# Mutating a minibinder against molybdenum cofactor biosynthesis protein B

The target is the bacterial molybdenum cofactor biosynthesis protein B, and the binder is a helical miniprotein of 68 residues. Every structure here is a model of the two proteins together, and every binding outcome is a prediction drawn from such models, not a measurement.

Target sequence: MIKVGIVTISDSCSKKTHEDESGPMIKKMVEAKGLKVERHEIVPDEREAIKSAVINMVDVMKLDMVLTTGGTGIGPRDVTPEAVKPLLDKELPGVSEQIRRIGAQNSPRAILSRGLAGVRRQSLIVNLPGSPRGVEESLNAILDVLIHSVDMIHGKGH

Starting binder sequence: REARDSAEDARILGRYISREQLRELKRTLEEESDGDGRRLMRIFLRNFIRQHLGRDPSEAAYRAVEAL

The two are predicted to dock like this:
Amino acid sequence: MIKVGIVTISDSCSKKTHEDESGPMIKKMVEAKGLKVERHEIVPDEREAIKSAVINMVDVMKLDMVLTTGGTGIGPRDVTPEAVKPLLDKELPGVSEQIRRIGAQNSPRAILSRGLAGVRRQSLIVNLPGSPRGVEESLNAILDVLIHSVDMIHGKGH
Amino acid sequence: REARDSAEDARILGRYISREQLRELKRTLEEESDGDGRRLMRIFLRNFIRQHLGRDPSEAAYRAVEAL
């Protein structure tokens, strides 16, 4: 069973001044595909907080897939790609390109997203958009491929 | 009070993260931090305790994790 970690990256959600709707959307959609959400953390838009949460989920908890939401735009507090990029052993730019392509069908501003996808050790890491709608659109487009990629990361071949 | 907060901190951490996992986390954060692993570990603990208890960790909790 594929084990999933969710990181919501949001100053307001971490201060509890806004309710996280994107993390629960991720949970709903991955569990509908038979995956298990083992951990959901909410962290502020800070590189070290993001990095520490992802490292714990990948290196210590050894989750198969870490899905982040938030912090991928061009605003002054948007630092998720900078936190995640140093952690990746391999980049999967096609995943991020597909997320932007699908998002751009409904909002041209999706091309401004700086989200990344890649592999660290035995885990897939994917930056998703911050909104529940963006999460839904992205996962509708890519989740089946991400599930298959976990077997590839683990070297499952004959 | 510091002693009460310290006991709560230990209890919530132990609920989610074993001592061995905390040692492993400390080691990994040191490797990924360019020598700043102590700061990253403190940031992790702060965010973890804030999420579950709504307050900052006690100084005893910081010291206990640093001593691992």
């Amino acid at each position: 069973m594929i084990k999933v970690g969710i990181v919501t990256i949001s100053d307001s959600c971490s201060k509890k001044t806004h309710e996280d709707e994107s993390g629960p959307m991720i949970k709903k959609m991955v569990e509908a595909k038979g995956l298990k959400v083992e951990r959901h953390e909410i962290v502020p838009d800070e590189r070290e907080a993001i990095k520490s949460a992802v490292i714990n989920m990948v290196d210590v908890m050894k989750l198969d897939m870490v899905l982040t939401t938030g912090g991928t735009g061009i605003g002054p507090r948007d630092v998720t790609p900078e936190a995640v990029k140093p952690l990746l052993d391999k980049e999967l730019p096609g995943v991020s390109e597909q997320i932007r392509r699908i998002g751009a069908q409904n909002s041209p501003r999706a091309i401004l997203s700086r989200g990344l996808a890649g592999v660290r050790r035995q885990s897939l890491i994917v930056n998703l958009p911050g909104s529940p709608r963006g999460v839904e659109e992205s996962l509708n487009a890519i989740l089946d491929v991400l599930i298959h990629s976990v077997d590839m990361i683990h070297g499952k071949g004959h | 009070r510091e002693a009460r907060d310290s006991a709560e901190d230990a209890r919530i951490l132990g609920r989610y993260i074993s001592r061995e996992q905390l040692r492993e986390l400390k080691r990994t954060l040191e490797e990924e931090s360019d020598g700043d692993g102590r700061r990253l570990m403190r940031i992790f603990l702060r965010n973890f305790i804030r999420q579950h208890l709504g307050r900052d960790p006690s100084e005893a909790a910081y010291r206990a994790v640093e001593a691992l």

The site centers on a target helix carrying E48, A49, K51, S52, I55, N56, D59 and V60. Beside it runs a strand, R39 to V43, and K62, R120 and R121 add positive charge at the rim. In the starting model, binder helix 2 lies along the target helix, binder helix 3 reaches from that helix to the strand, and Y16 of binder helix 1 touches target R39. All mutations are in the binder, and each variant is built on and compared with the running best.

## Variant 1: T28S

T28S is predicted to improve binding. In binder helix 2, T28 rests against target I55 and D59. Serine gives up the I55 contact but forms a hydrogen bond to D59. Nearby, binder E31 gains a salt bridge with target R121, and binder E32 settles against target R120. Removing the threonine methyl group may free the hydroxyl to turn toward the carboxylate. T28S is carried forward.

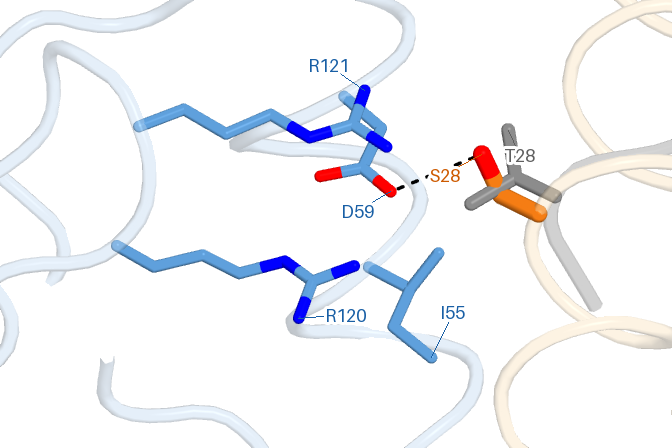
T28S with target I55, D59, R120 and R121, showing the old side chain in gray, the new one in orange and target residues in blue. The close-ups each come from a single predicted structure, whose polar contacts are dashed; only those that persist from model to model count as bonds in the text.

## Variant 2: S28R+E32D

S28R+E32D is predicted to be tolerated, with no clear gain. R28 forms a salt bridge with target D59 but also approaches the like charges of target R120 and R121. Further along helix 2, the shorter D32 keeps the salt bridge to target R120, loses contact with K51, I55 and L87, and sits near the negative D59. The salt bridges of binder E24 and E31 also disappear. Gains and losses plausibly cancel, and the running best stays as it is.

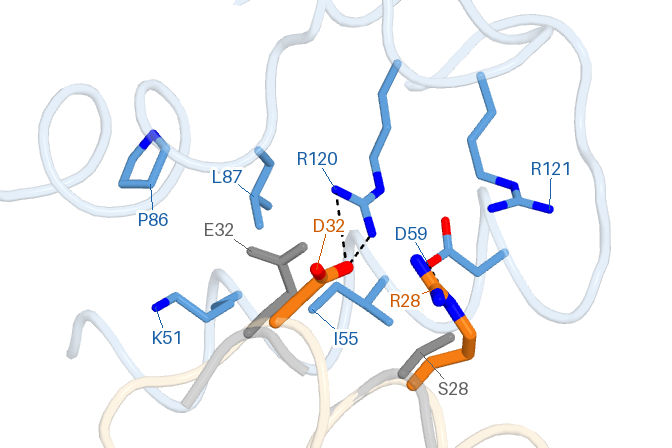
S28R+E32D with target K51, I55, D59, L87, R120 and R121.

## Variant 3: L25A

L25A is computed to be strongly unfavorable. Binder L25, in helix 2, covers target N56 and V60. With alanine there, modeling finds no reliable placement for the binder, so new contacts cannot be read. A lone methyl group probably leaves too much of this patch unfilled.

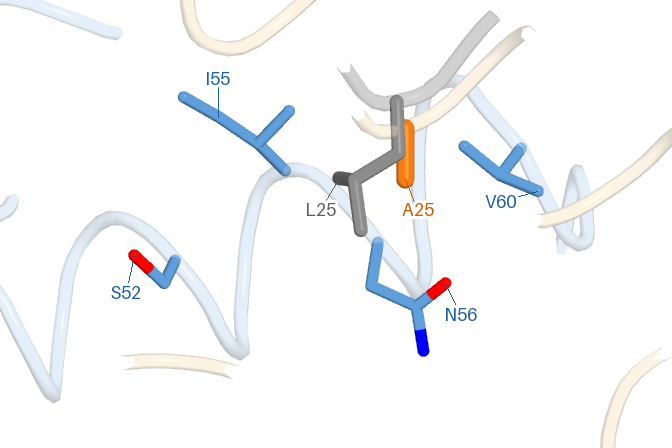
L25A with target S52, I55, N56 and V60.

## Variant 4: I43R

I43R is predicted to impair binding. I43, in binder helix 3, lies against target E48 and A49. Arginine forms salt bridges with target E46 and E48 but leaves A49, while binder Y16 loses touch with target R39 and binder N47 meets target V43. Exposed salt bridges compete with water, and these may not repay the loss of a close nonpolar fit.

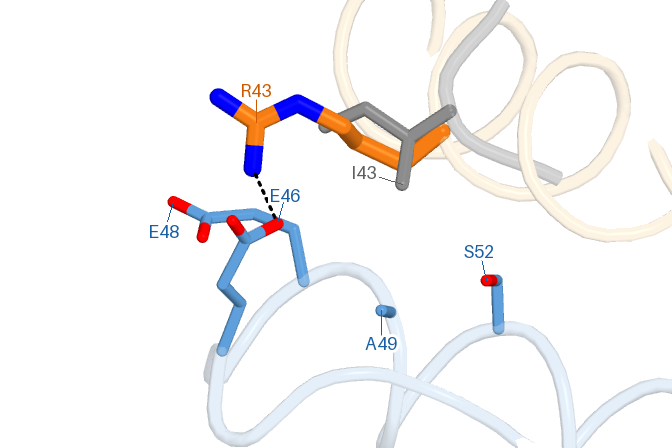
I43R with target E46, E48, A49 and S52.

## Variant 5: Q51A

Q51A is predicted to be severely damaging. From helix 3, binder Q51 hydrogen-bonds to the backbone of target H40 and I42 and leans on E41 and I42. Alanine loses all of this, showing only a backbone hydrogen bond to target K16. The glutamine amide can both donate and accept hydrogen bonds, which likely makes it a good partner for the exposed edge of a strand.

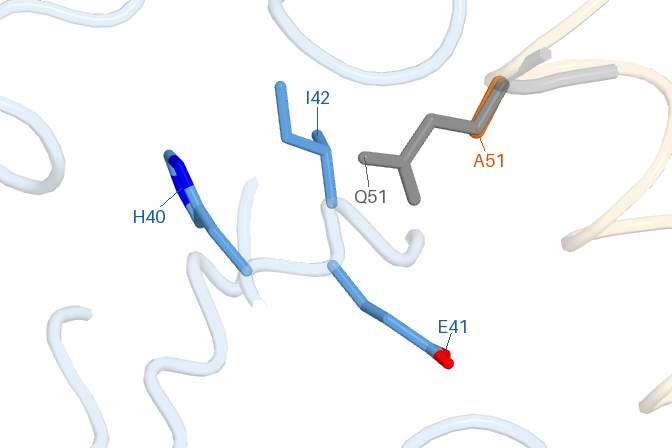
Q51A with target H40, E41 and I42.

## Variant 6: F44L

F44L is predicted to impair binding sharply. The ring of F44, in binder helix 3, spans target S52 and N56, whereas leucine reaches only S52. Hydrophobicity alone is apparently insufficient here, and the broad aromatic face may be needed to cover this stretch of the target helix.

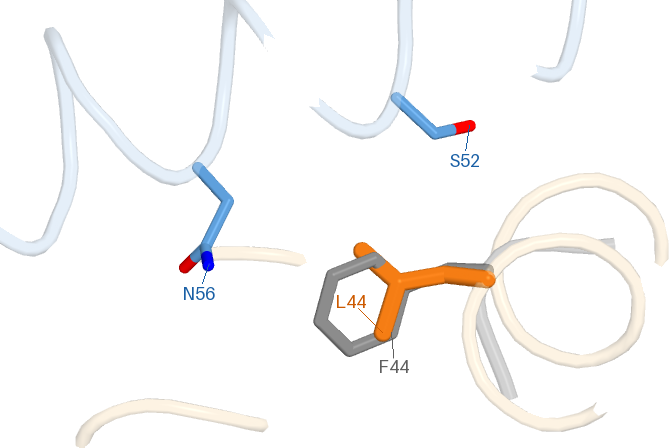
F44L with target S52 and N56.

## Variant 7: E24F+E32D

The pair E24F+E32D is computed to be highly unfavorable. In the running best, E24 of helix 2 touches target V60 and pairs with K62, while binder E32 contacts target K51, I55, L87 and R120. The variant yields no trustworthy complex. E32D also appears in the tolerated variant 2, which casts suspicion on the phenylalanine, but neither mutation is tested alone.

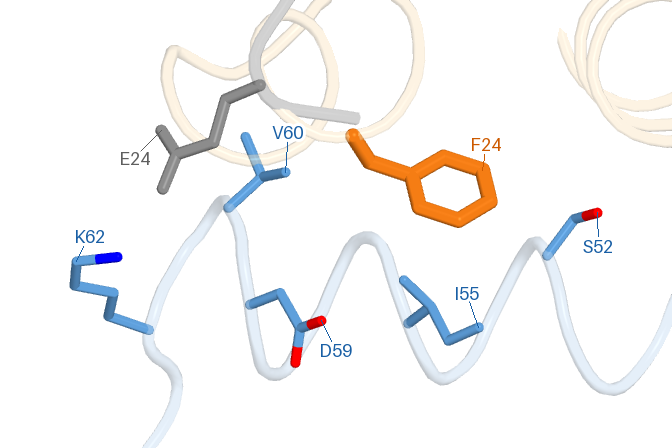
E24F, with the variant laid onto the earlier design's pose, beside target I55, D59, V60 and K62.

## Variant 8: S28Y

S28Y is predicted to be very damaging. Tyrosine spreads over target I55, D59 and V60, but the serine's hydrogen bond to D59 is gone. Binder E24 loses target V60 and K62, and binder E31 loses target R121. The rigid ring seems to crowd its neighbors off the target. Size alone is an unlikely explanation, since the flexible arginine of variant 2 is accommodated while keeping a polar link to D59.

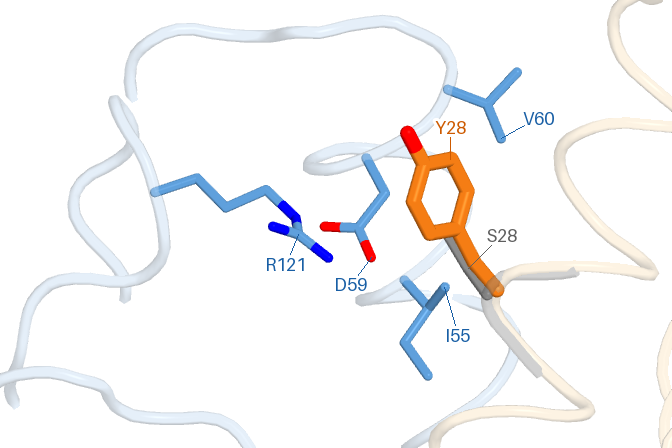
S28Y with target I55, D59, V60 and R121.

## Variant 9: I12L+I17Y

I12L+I17Y is predicted to be advantageous. Position 12, in binder helix 1, has no persistent target contact with either side chain. I17, in the following loop, has none either, but Y17 hydrogen-bonds to target R39 and N56 and lies against N56 and V60. Binder E31 loses its salt bridge to target R121, and binder F44 slips off target S52.

Tyrosine offers a ring and a hydroxyl to a partly polar surface, which makes it the likelier source of the gain, though the two mutations are never separated. Both are carried forward.

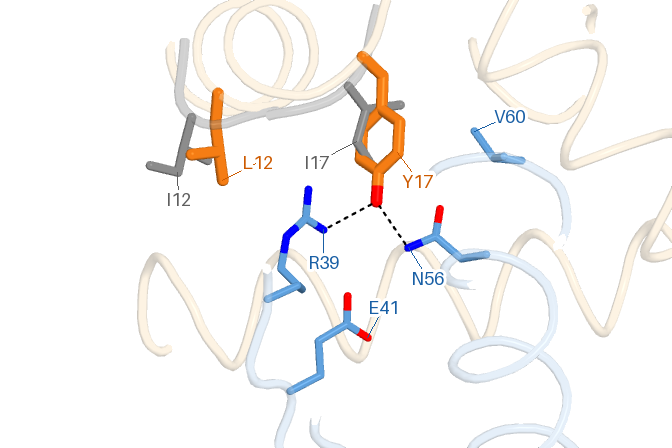
I12L+I17Y with target R39, E41, N56 and V60.

## Variant 10: L25A+F48V

Together, L25A+F48V are predicted to impair binding. A25 loses target N56 and only grazes V60. In binder helix 3, F48 just brushes target R39, and valine makes no lasting contact. Binder Y16 leaves target R39, binder E24 trades target V60 and K62 for R121, and binder N47 gains a hydrogen bond to the backbone of target A49.

The drop is milder than in variant 3, perhaps because Y17 now shares the N56 and V60 patch, although the effect of F48V cannot be separated.

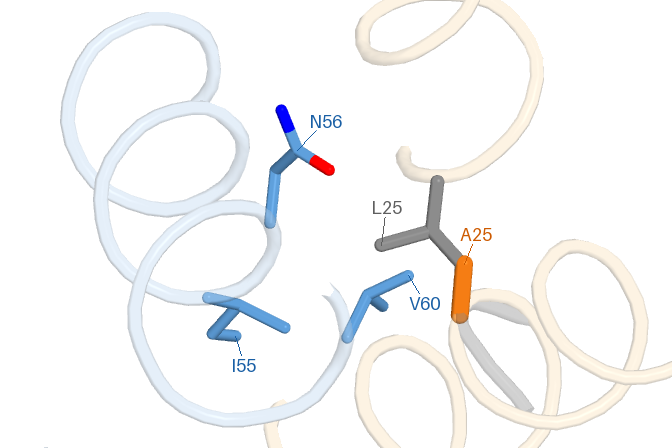
L25A with target I55, N56 and V60.

## Variant 11: L25M

L25M is computed to be unfavorable. Methionine touches target N56 and V60 just as leucine does, so the contacts do not explain the result. One possibility is that branched leucine fits more snugly and has less flexibility to lose on binding.

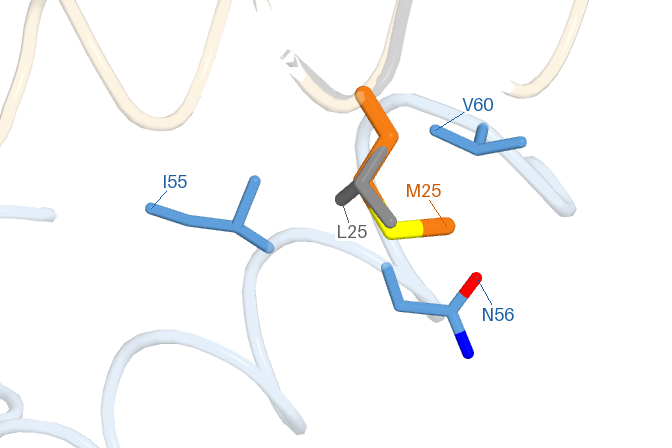
L25M with target I55, N56 and V60.

## Variant 12: Q51H

Q51H is predicted to be damaging. Histidine keeps the hydrogen bond to the backbone of target H40 but loses the one to I42, along with the contact with E41. Taken with Q51A, this suggests that the strand edge is best matched by the reach and geometry of glutamine, which a rigid ring reproduces only in part.

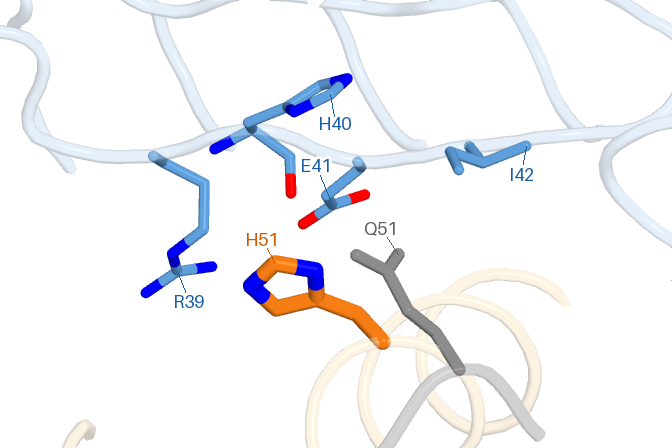
Q51H with target H40, E41 and I42.

## Variant 13: E24R+N47S

E24R+N47S is predicted to impair binding. R24 stays against target V60 but cannot form the salt bridge to K62. In binder helix 3, S47 skims target V43, P44 and A49, much as asparagine does. Elsewhere, binder L25 gains target I55, Y17 loses target V60, and L40 loses its backbone hydrogen bond to target S52. This variant alone cannot show which mutation is responsible.

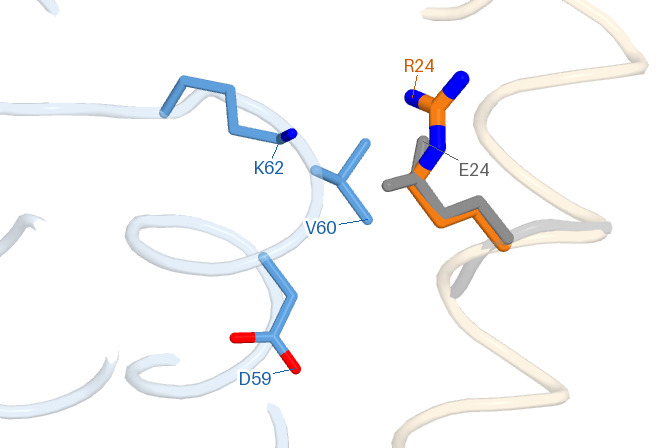
E24R with target D59, V60 and K62.

## Variant 14: L25N

L25N is computed to be unfavorable. Asparagine hydrogen-bonds to target N56 and still touches V60, while binder L40 loses its backbone hydrogen bond to target S52. The new polar bond apparently fails to make up for leucine's nonpolar bulk. Smaller, more flexible and more polar replacements have all fared worse than L25.

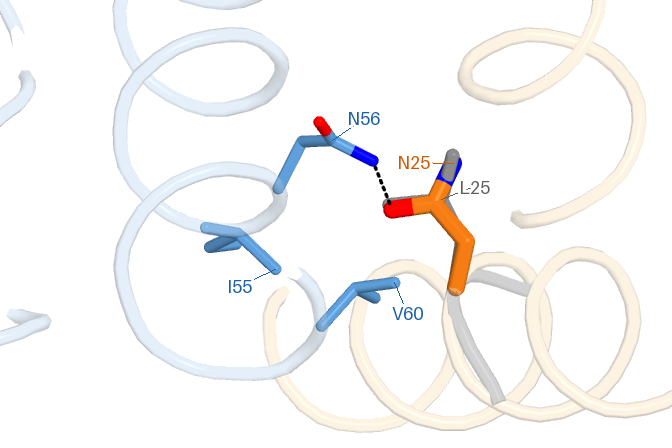
L25N with target I55, N56 and V60.

## Variant 15: E24R

On its own, E24R is predicted to be tolerated. Arginine keeps the contact with target V60, although a like charge now faces K62 in place of the salt bridge. That bridge therefore seems to contribute little. The decline in variant 13 now points to N47S or to the combination, for reasons the light contacts at position 47 do not reveal. The running best keeps E24.

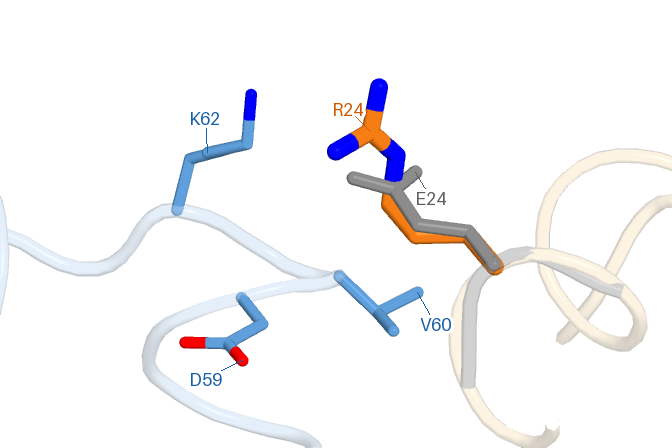
E24R with target D59, V60 and K62.

## Variant 16: E24D

E24D is computed to be neutral. The shorter aspartate loses the salt bridge to target K62 and scarcely reaches V60. As with E24R, the position behaves like a rim site that accepts either charge. The mutation is not kept.

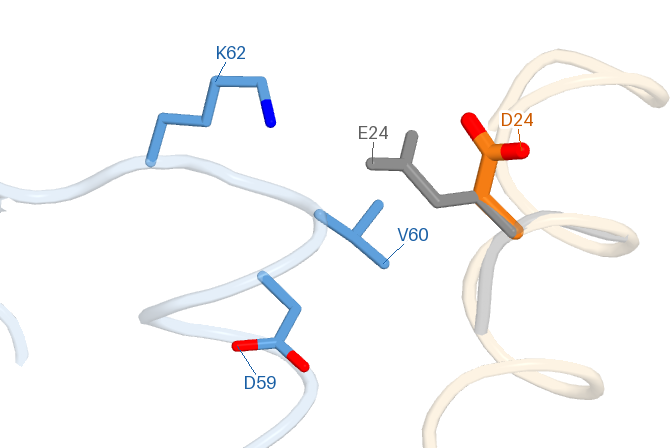
E24D with target D59, V60 and K62.

## Variant 17: H52R

H52R is predicted to improve binding. H52, in binder helix 3, has no stable contact with the target. Arginine reaches target E41 and forms a salt bridge, despite the nearby positive charge of target R39. Binder Q51 also comes to rest against target I42, and binder F44 regains target S52. Unlike I43R, this mutation adds a charge pair without giving up a nonpolar contact, which may explain the difference. H52R joins the running best.

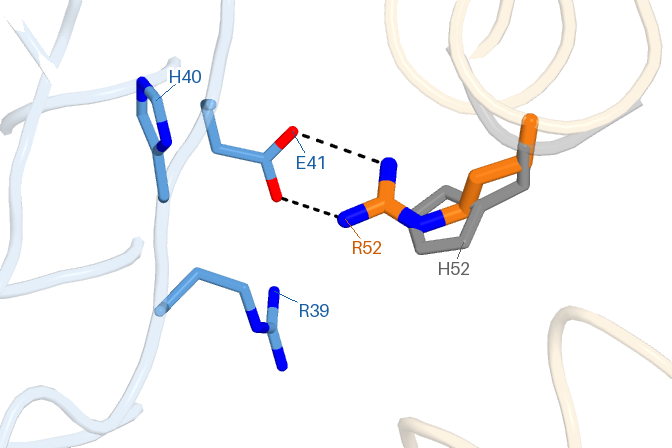
H52R with target R39, H40 and E41.

## Variant 18: Q21N

Q21N is predicted to be tolerated. In binder helix 2, the shorter asparagine touches target V60 as glutamine does, though binder Q51 loses its contact with target I42. Either amide seems adequate, and the running best is unchanged.

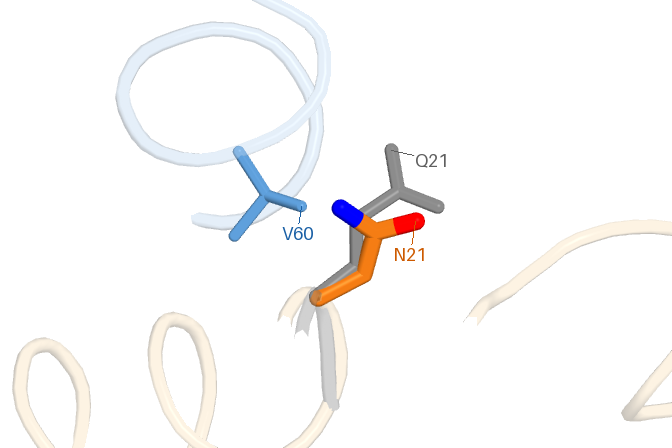
Q21N with target V60.

## Variant 19: L29E+F44K

L29E+F44K is predicted to be severely damaging. Binder L29, in helix 2, covers target S52 and I55, and binder F44 covers target S52 and N56. With both replaced, no dependable binding arrangement emerges. Burying charges against this uncharged patch is probably costly, though the blame cannot be divided between the mutations.

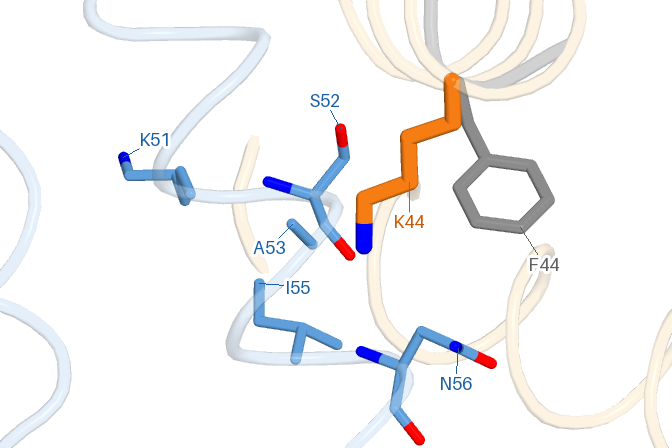
F44K, with the variant laid onto the earlier design's pose, beside target K51, S52, A53, I55 and N56.

## The overall best design

The best design is variant 17, carrying I12L+I17Y+T28S+H52R. Its interface is modeled with confidence, and it is predicted to bind far better than the starting binder.

Final binder sequence: REARDSAEDARLLGRYYSREQLRELKRSLEEESDGDGRRLMRIFLRNFIRQRLGRDPSEAAYRAVEAL

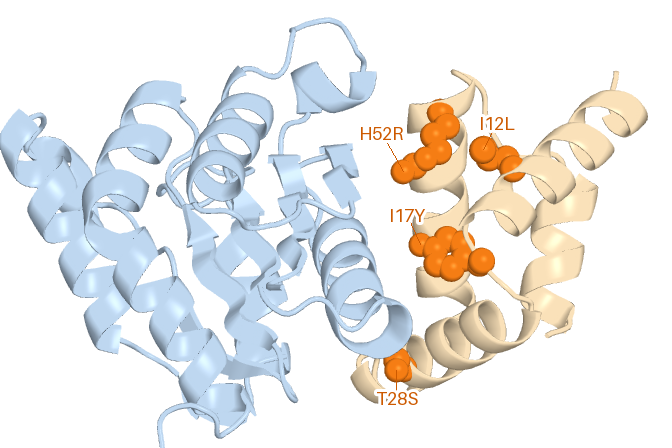
The whole final complex, with the target in pale blue, the binder in pale orange and side chains that differ from the start as orange spheres.

## What this target wants from a binder

The predictions favor well-fitted hydrophobic side chains along the target helix: leucine at binder position 25 over N56 and V60, phenylalanine at 44 over S52 and N56, and isoleucine at 43 over E48 and A49. Binder L29 belongs to the same core, though it is only changed alongside F44.

Around that core, they favor precisely placed polar groups: binder Q51 for the backbone of the target strand, R52 for target E41, and S28 for target D59. Binder Y17, introduced with L12, links target R39 to N56 and V60. Binder positions 21 and 24 are more forgiving, accepting either amide and either charge, respectively.

The models argue against shrinking or charging the core, replacing Q51, or placing a bulky ring at position 28. A new hydrogen bond or salt bridge is not expected to pay off when it displaces a good nonpolar fit in the core.